# Tuning a helical minibinder against a cyclic nucleotide-binding protein

The target is a cyclic nucleotide-binding protein, or possibly one domain of it, from the Terrabacteria group.

Target: MANLDMFHNDPSLRALKAGEVVFSAGDQGDAMYVVVEGSVDIILPDGTVVATVAPGGIFGEMAIVDGRERSATATAKEASKVAPINTRRFTYLVQNTPFFAIEVMRTMAERLRTMDAKGIGPV

Starting minibinder, 89 residues: MSKEDKKLLKRLKKILIKIIKMLFKAYSEKFKAMKSGGGGKSYDFDFEEFEEAFEKFAEKMENEEDLEKFLDFVEEAIELFAELDEILD

The site is mostly helical, with a hydrophobic stretch formed by the target's Met62, Val65, Met105, Met108 and Leu112 and charged residues such as Asp66 and Arg113 alongside. The binder meets it with helices 1 and 3.

All structures and outcomes here come from prediction, and real binding may differ. Each mutant is compared with the parent sequence, the best design so far. Below, residues belong to the binder unless attributed to the target.

## 1. K18I, K30M, F81I

This mutant is predicted to bind far more weakly, with no reliable pose. In the parent, Lys18 hydrogen-bonds to the backbone of target Val65, Phe81 rests on target Ile102 and Met105, and Lys30 only grazes the surface. The smaller isoleucine may fill Phe81's space poorly, but the effects cannot be separated.

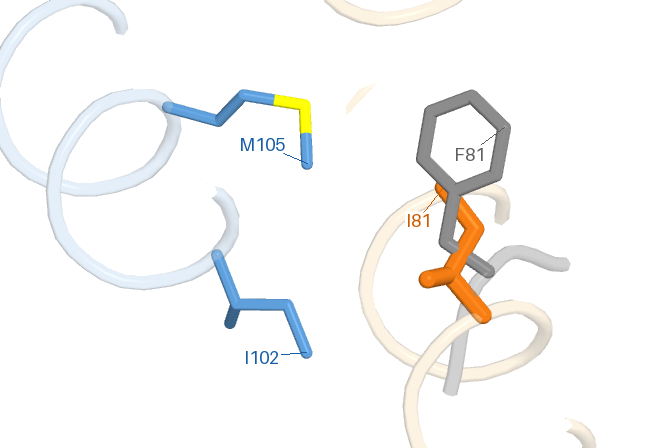
F81I beside target Ile102 and Met105, with the old side chain gray, the new one orange and target residues blue. Each close-up shows one of several predicted models, with close polar atoms joined by dashes; only those that persist from model to model count as bonds in the text.

## 2. L12E, K18F, Y27F

The calculation finds little difference. Glu12 gives up leucine's contact with target Met62 and forms a salt bridge with target Arg111, which may offset sitting near the like-charged target Glu61. Phe18 trades a hydrogen bond for contact with target Ile64, and Phe27 stays on target Pro98.

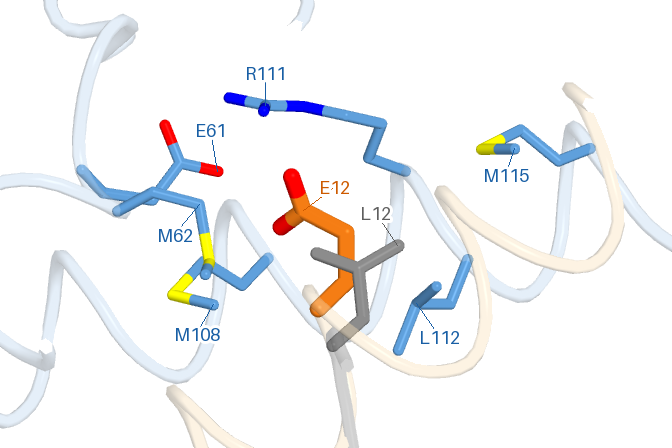
L12E among target Glu61, Met62, Arg111 and Leu112.

## 3. L16A, L23E, K30T, D85Q

These mutations are strongly disfavored by the calculation, which settles on no dependable pose. The parent's Leu16 covers target Met105 and Met108, and Leu23 covers target Pro98 and Ala101. Shrinking one and charging the other plausibly costs hydrophobic packing, whereas positions 30 and 85 are peripheral.

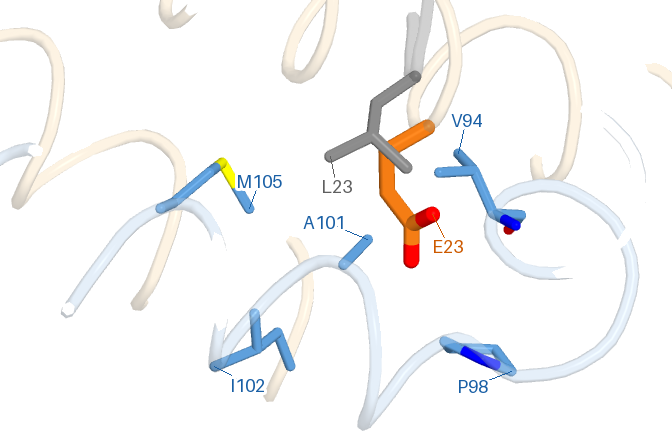
L23E near target Pro98 and Ala101.

## 4. I19Y, M22I, F70Y

Predicted binding is much weaker. Tyr19 keeps isoleucine's partners and adds target Val104 and Met108, but Ile22 loses target Phe90 and Tyr70 nearly leaves target Leu112. Those losses may matter, as may putting a large ring and a hydroxyl among nonpolar side chains.

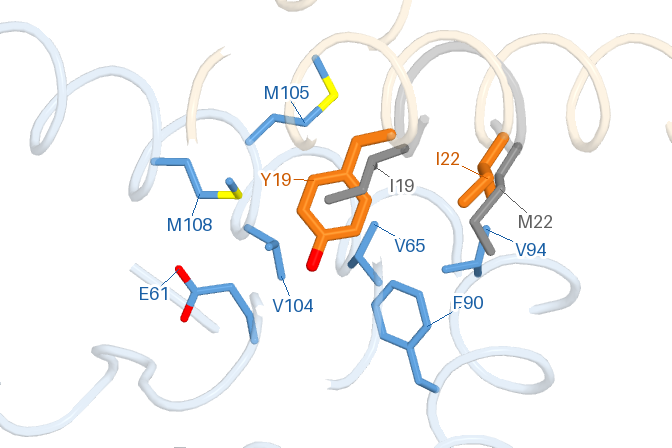
I19Y and M22I with target Val65, Phe90, Val94 and Met105.

## 5. L8F, K13Q, L23Y, E75Q

The calculation heavily disfavors this mutant and cannot place it with confidence. Rings replace Leu8, which lies against target Met62 and Met115, and Leu23, so crowding is one possibility. Gln75 also lacks the charge for Glu75's salt bridge to target Arg113. Lys13 has little contact to lose.

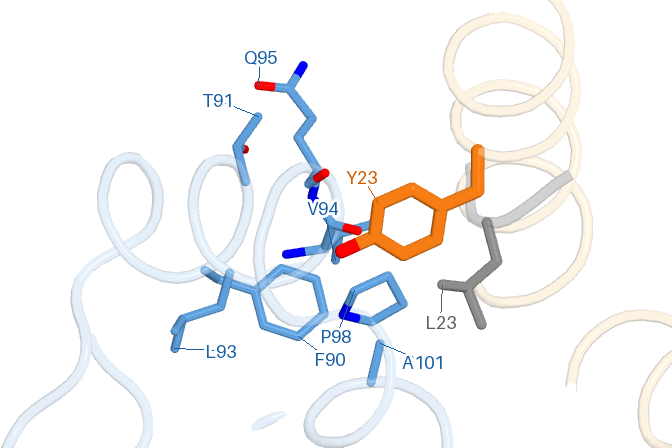
L23Y overlaid on the parent's pose, near target Val94, Pro98 and Ala101.

## 6. L9F, L16V, Y27F

Here the binder is predicted to bind much more weakly. Phe9 and Phe27 keep their predecessors' partners, but the shorter Val16 reaches only target Met105 and loses target Met108. The pose shifts, and Leu8 leaves target Met62. Position 16 may need leucine's reach.

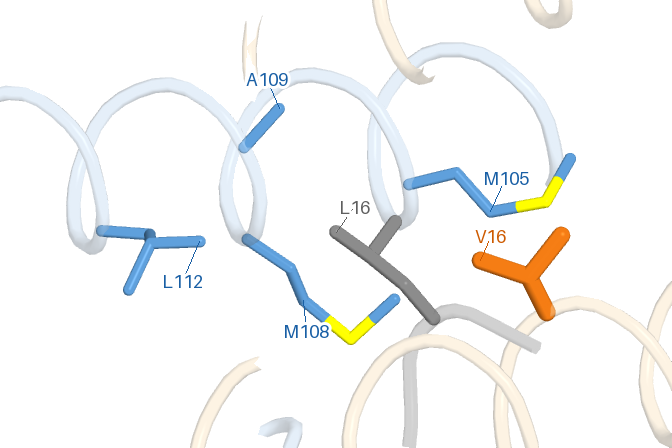
L16V facing target Met105 and Met108.

## 7. S36E, L71T

Predicted binding is essentially unchanged. Position 36 makes no lasting contact either way. Thr71 keeps target Leu112 and Arg113 but loses target Ala109, while Asp72 gains a salt bridge to that arginine. This part of helix 3 seems to accept a smaller, more polar residue.

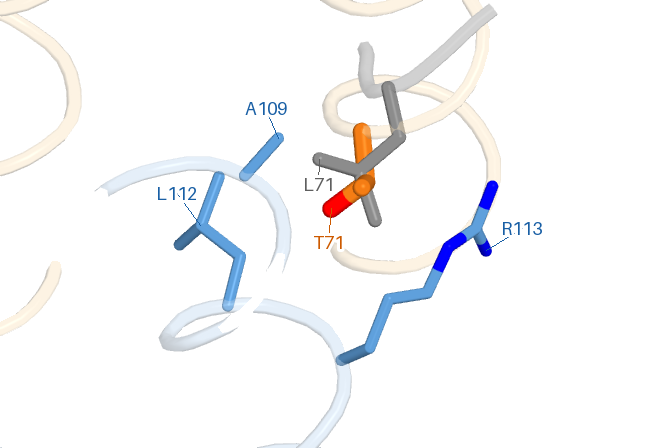
L71T next to target Ala109, Leu112 and Arg113.

## 8. D5E, E75F

This pair is neither favored nor disfavored by the calculation. The longer Glu5 reaches target Leu44, Thr48 and Ile120. Phe75 replaces the salt bridge to target Arg113 with packing on that residue and target Ala109. The bridge appears replaceable, and the added contacts bring no net gain.

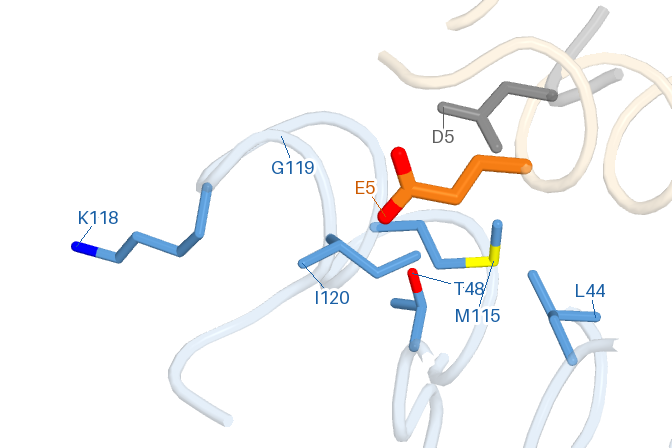
D5E with target Leu44, Thr48 and Ile120.

## 9. R11L, I19L

A far weaker interaction is predicted. The parent's Arg11 forms a salt bridge with target Asp66 and a hydrogen bond to the backbone of target Glu69. Leucine can make neither and merely brushes target Met62. Leu19 also loses target Val65, so both mutations may contribute.

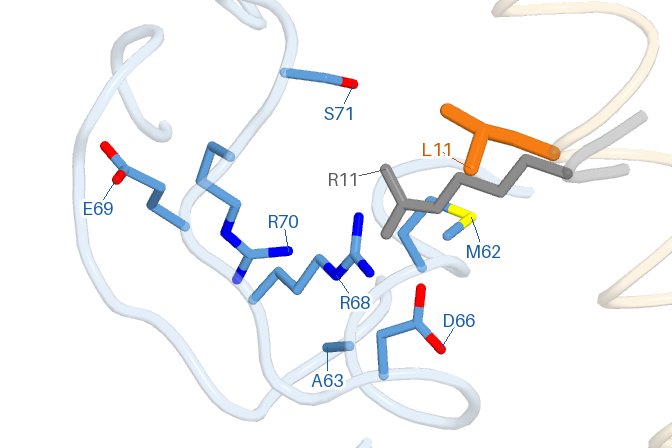
R11L near target Met62, Asp66 and Glu69.

## 10. L16Y, L23D, L67F, F81Y

The mutant is strongly disfavored by the calculation, and its pose is uncertain. Tyr16 brings bulk to a spot facing target Met105 and Met108, while Asp23 puts charge where leucine covers target Pro98 and Ala101. Either could be costly, though Leu67 and Phe81 are interface residues too.

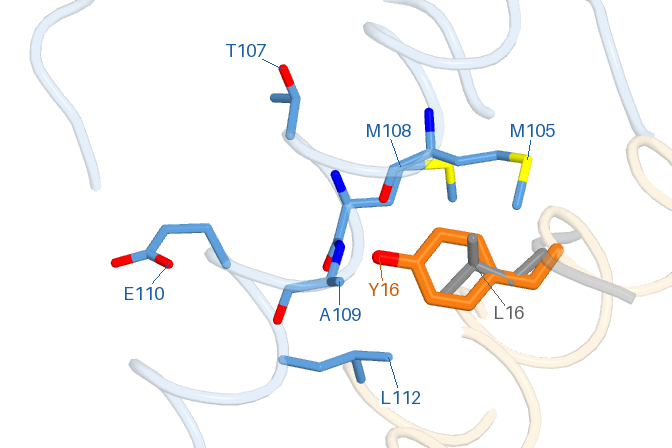
L16Y superimposed on the parent's pose, beside target Met105 and Met108.

## 11. D5Y, L9I, Y27F

This mutant is predicted to bind more tightly and becomes the parent sequence. Where Asp5 hardly reaches target Met115, Tyr5 hydrogen-bonds to its backbone and packs against it and target Ile120. Ile9 keeps target Leu112 and adds target Met115, and Phe27 stays on target Pro98. Better coverage of the methionine is a plausible reason.

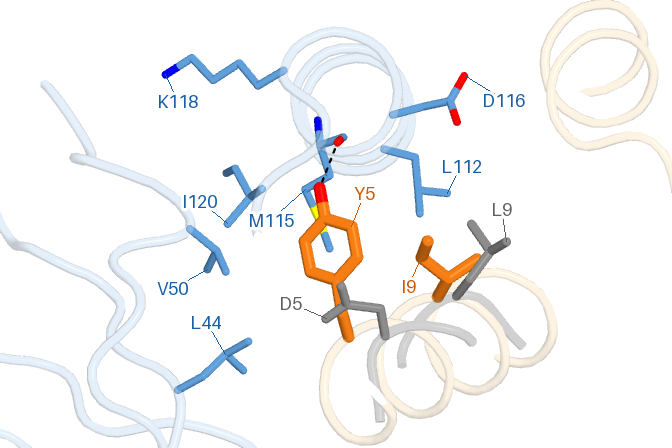
D5Y and L9I around target Leu112, Met115 and Ile120.

## 12. R11H, L12W, I19F, I78V

The calculation disfavors these changes by a wide margin. His11 hydrogen-bonds to target Asp66 but lacks arginine's salt bridge and backbone bonds. Trp12 and Phe19 touch more of the target, yet Leu8, Ile9 and Met22 lose contacts, perhaps displaced by the added bulk. Val78 keeps the same partners.

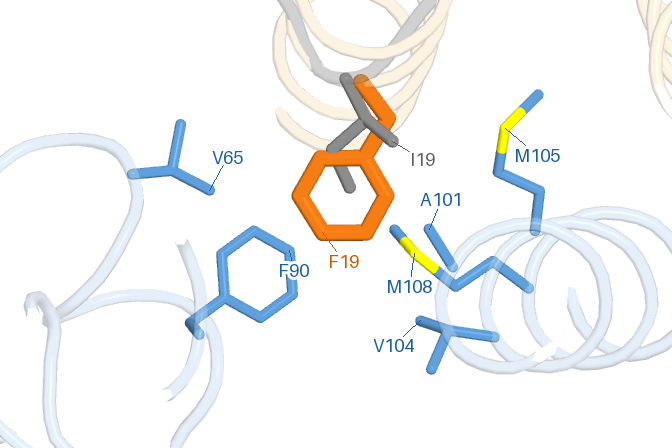
I19F among target Val65, Phe90, Val104, Met105 and Met108.

## 13. R11A, M22Y

Binding is predicted to be far weaker, and no trustworthy pose emerges. Alanine cannot supply Arg11's bonds to target Asp66 and the neighboring loop. Tyrosine may also fit poorly where Met22 meets target Phe90 and Val94.

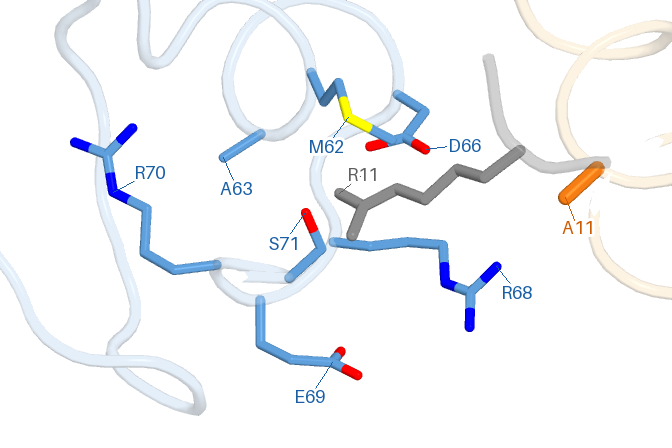
R11A placed on the parent's pose, with target Asp66, Arg68 and Glu69.

## 14. M1R, Y5K, I15R

This combination is predicted to bind more weakly. Arg15 loses isoleucine's contacts with target Met62 and Asp66 and brings charge into a largely nonpolar patch, while Arg11 loses its bond to target Glu69. Lys5 keeps its hydrogen bond to target Met115 but no longer packs there. Arg1 makes no stable contact.

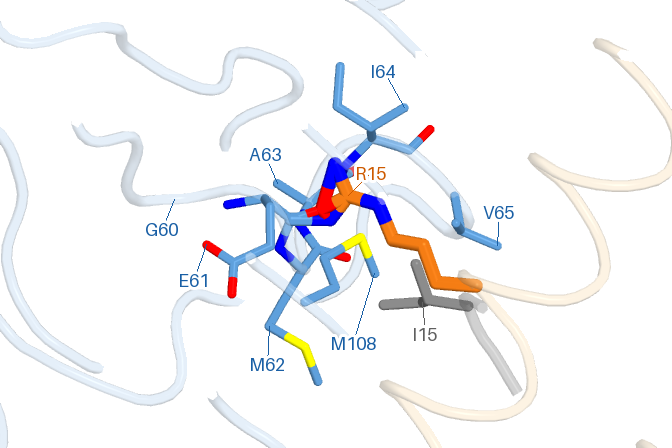
I15R with target Met62, Ile64, Val65 and Met108.

## 15. Y5A, L12I, K14R, A26V

The calculation favors this mutant, which is the new parent sequence. Ile12 adds target Met108 to leucine's contacts, Val26 reaches target Gln95, and Phe70 regains target Leu112. These modest packing gains may outweigh Arg14's approach to the like-charged target Arg68. Ala5 gives up almost all of tyrosine's contacts, so that ring is evidently not essential.

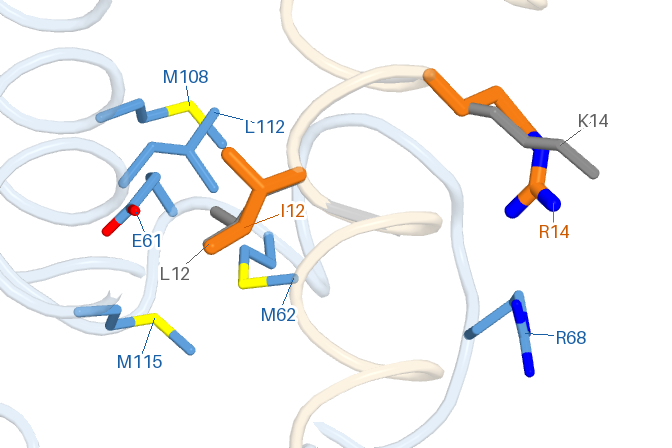
L12I and K14R near target Met62, Arg68, Met108 and Leu112.

## 16. K18L, E51K

Tighter binding is predicted, and both mutations pass into the parent sequence. Lys18 by now only packs on target Val65, a job that suits leucine, and Leu18 adds target Asp66. Val26 also gains target Val94. Lys51, in helix 2, has no persistent contact, making K18L the likelier cause, though a longer-range charge effect is possible.

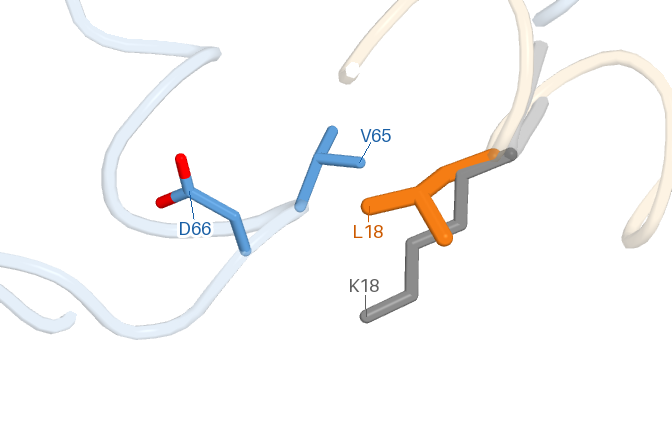
K18L against target Val65 and Asp66.

## 17. L8A, I9V, R11V, K30R

This set is predicted to bind much more weakly. Ala8 all but abandons leucine's contacts with target Leu44, Val50, Met62 and Met115. Val9 loses target Met115, and Val11 retains only target Met62. Arg30 reaches target Pro98, apparently too little to compensate for a loosened start of helix 1.

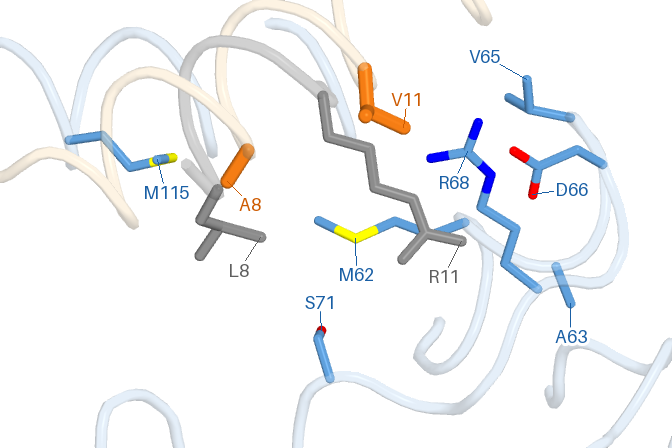
R11V and L8A with target Met62, Asp66 and Met115.

## 18. I9V, R11M, I12Y

The calculation comes out strongly against this mutant. Met11 is long enough to pack on target Met62 but cannot replace arginine's polar bonds, and Val9 again loses target Met115. Tyr12 gains a hydrogen bond to target Glu61, yet Ser2 and Glu4 lose their hold on the target's Asp46 loop.

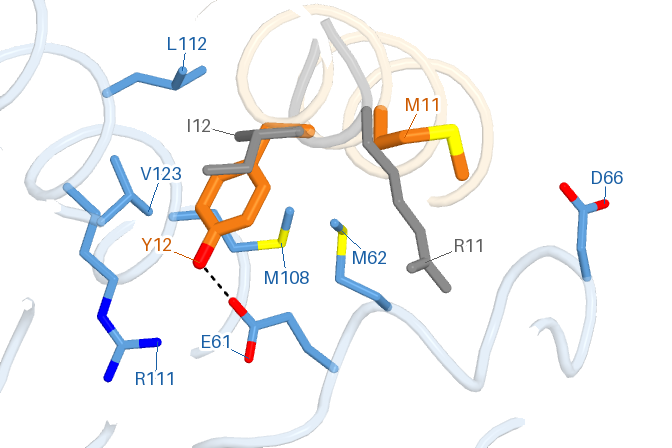
I12Y and R11M among target Glu61, Met62, Asp66 and Arg111.

## 19. R11A, L67Q

Much weaker binding is predicted, without a credible pose. Ala11 removes the group that pairs with target Asp66, and Gln67 replaces a leucine resting on target Asp116. Mutant 13 shares R11A and fares similarly, pointing to the arginine, although it is never changed alone.

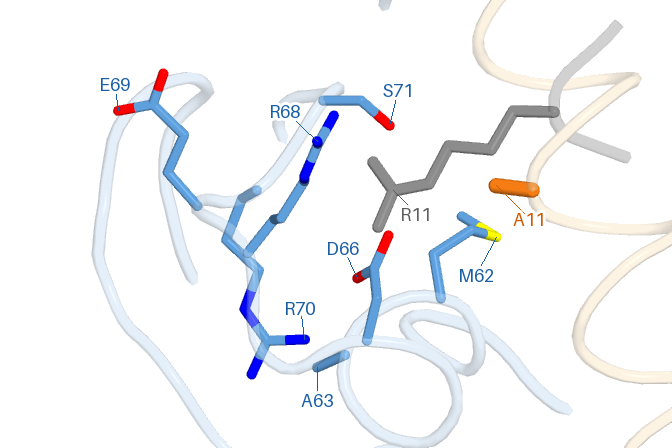
R11A near target Asp66, Arg68 and Glu69.

## The best design

Mutant 16 is the best overall. It has a confidently modelled interface and is predicted to bind far more tightly than the starting design, from which it differs by D5A, L9I, L12I, K14R, K18L, A26V, Y27F and E51K.

Final sequence: MSKEAKKLIKRIKRILILIIKMLFKVFSEKFKAMKSGGGGKSYDFDFEEFKEAFEKFAEKMENEEDLEKFLDFVEEAIELFAELDEILD

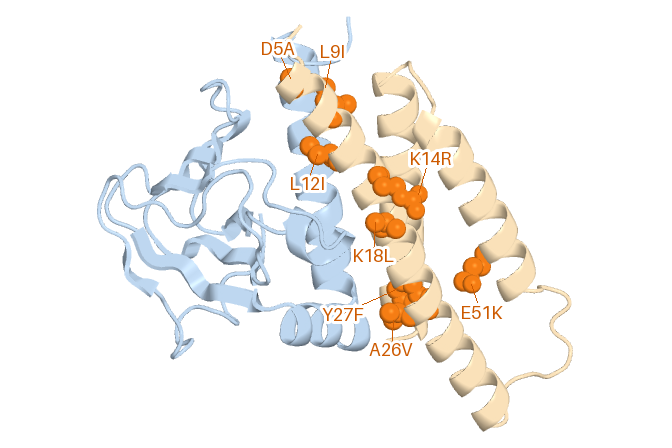
The final complex, with the target pale blue, the binder pale orange and side chains that differ from the start as orange spheres.

## What this target wants

The predictions favor arginine at position 11, pairing with target Asp66 and hydrogen-bonding to the backbone of target Arg68 and Glu69. Every mutant lacking it is strongly disfavored, though each carries other changes.

Around it, they favor medium-sized aliphatic side chains along helix 1. Leu8, Ile9, Ile12 and Ile15 cover the target's Met62, Met108, Leu112 and Met115. Leu16, Leu18 and Ile19 extend that surface over target Val65 and Met105. Farther along, the nonpolar Met22, Leu23, Val26 and Phe27 meet target Phe90, Val94 and Pro98. Helix 3 adds hydrophobic support through Phe70, Ile78 and Phe81, while positions 5, 71 and 75 accept more variety.

The calculation disfavors mutants with smaller residues at 8 or 16, charge at 15 or 23, or aromatic rings at 12, 16, 19 or 23. These patterns come from combined mutations, and charge is not always costly, as Glu12 near target Arg111 shows. Overall, the predictions favor keeping the arginine and making small adjustments to the hydrophobic fit around it.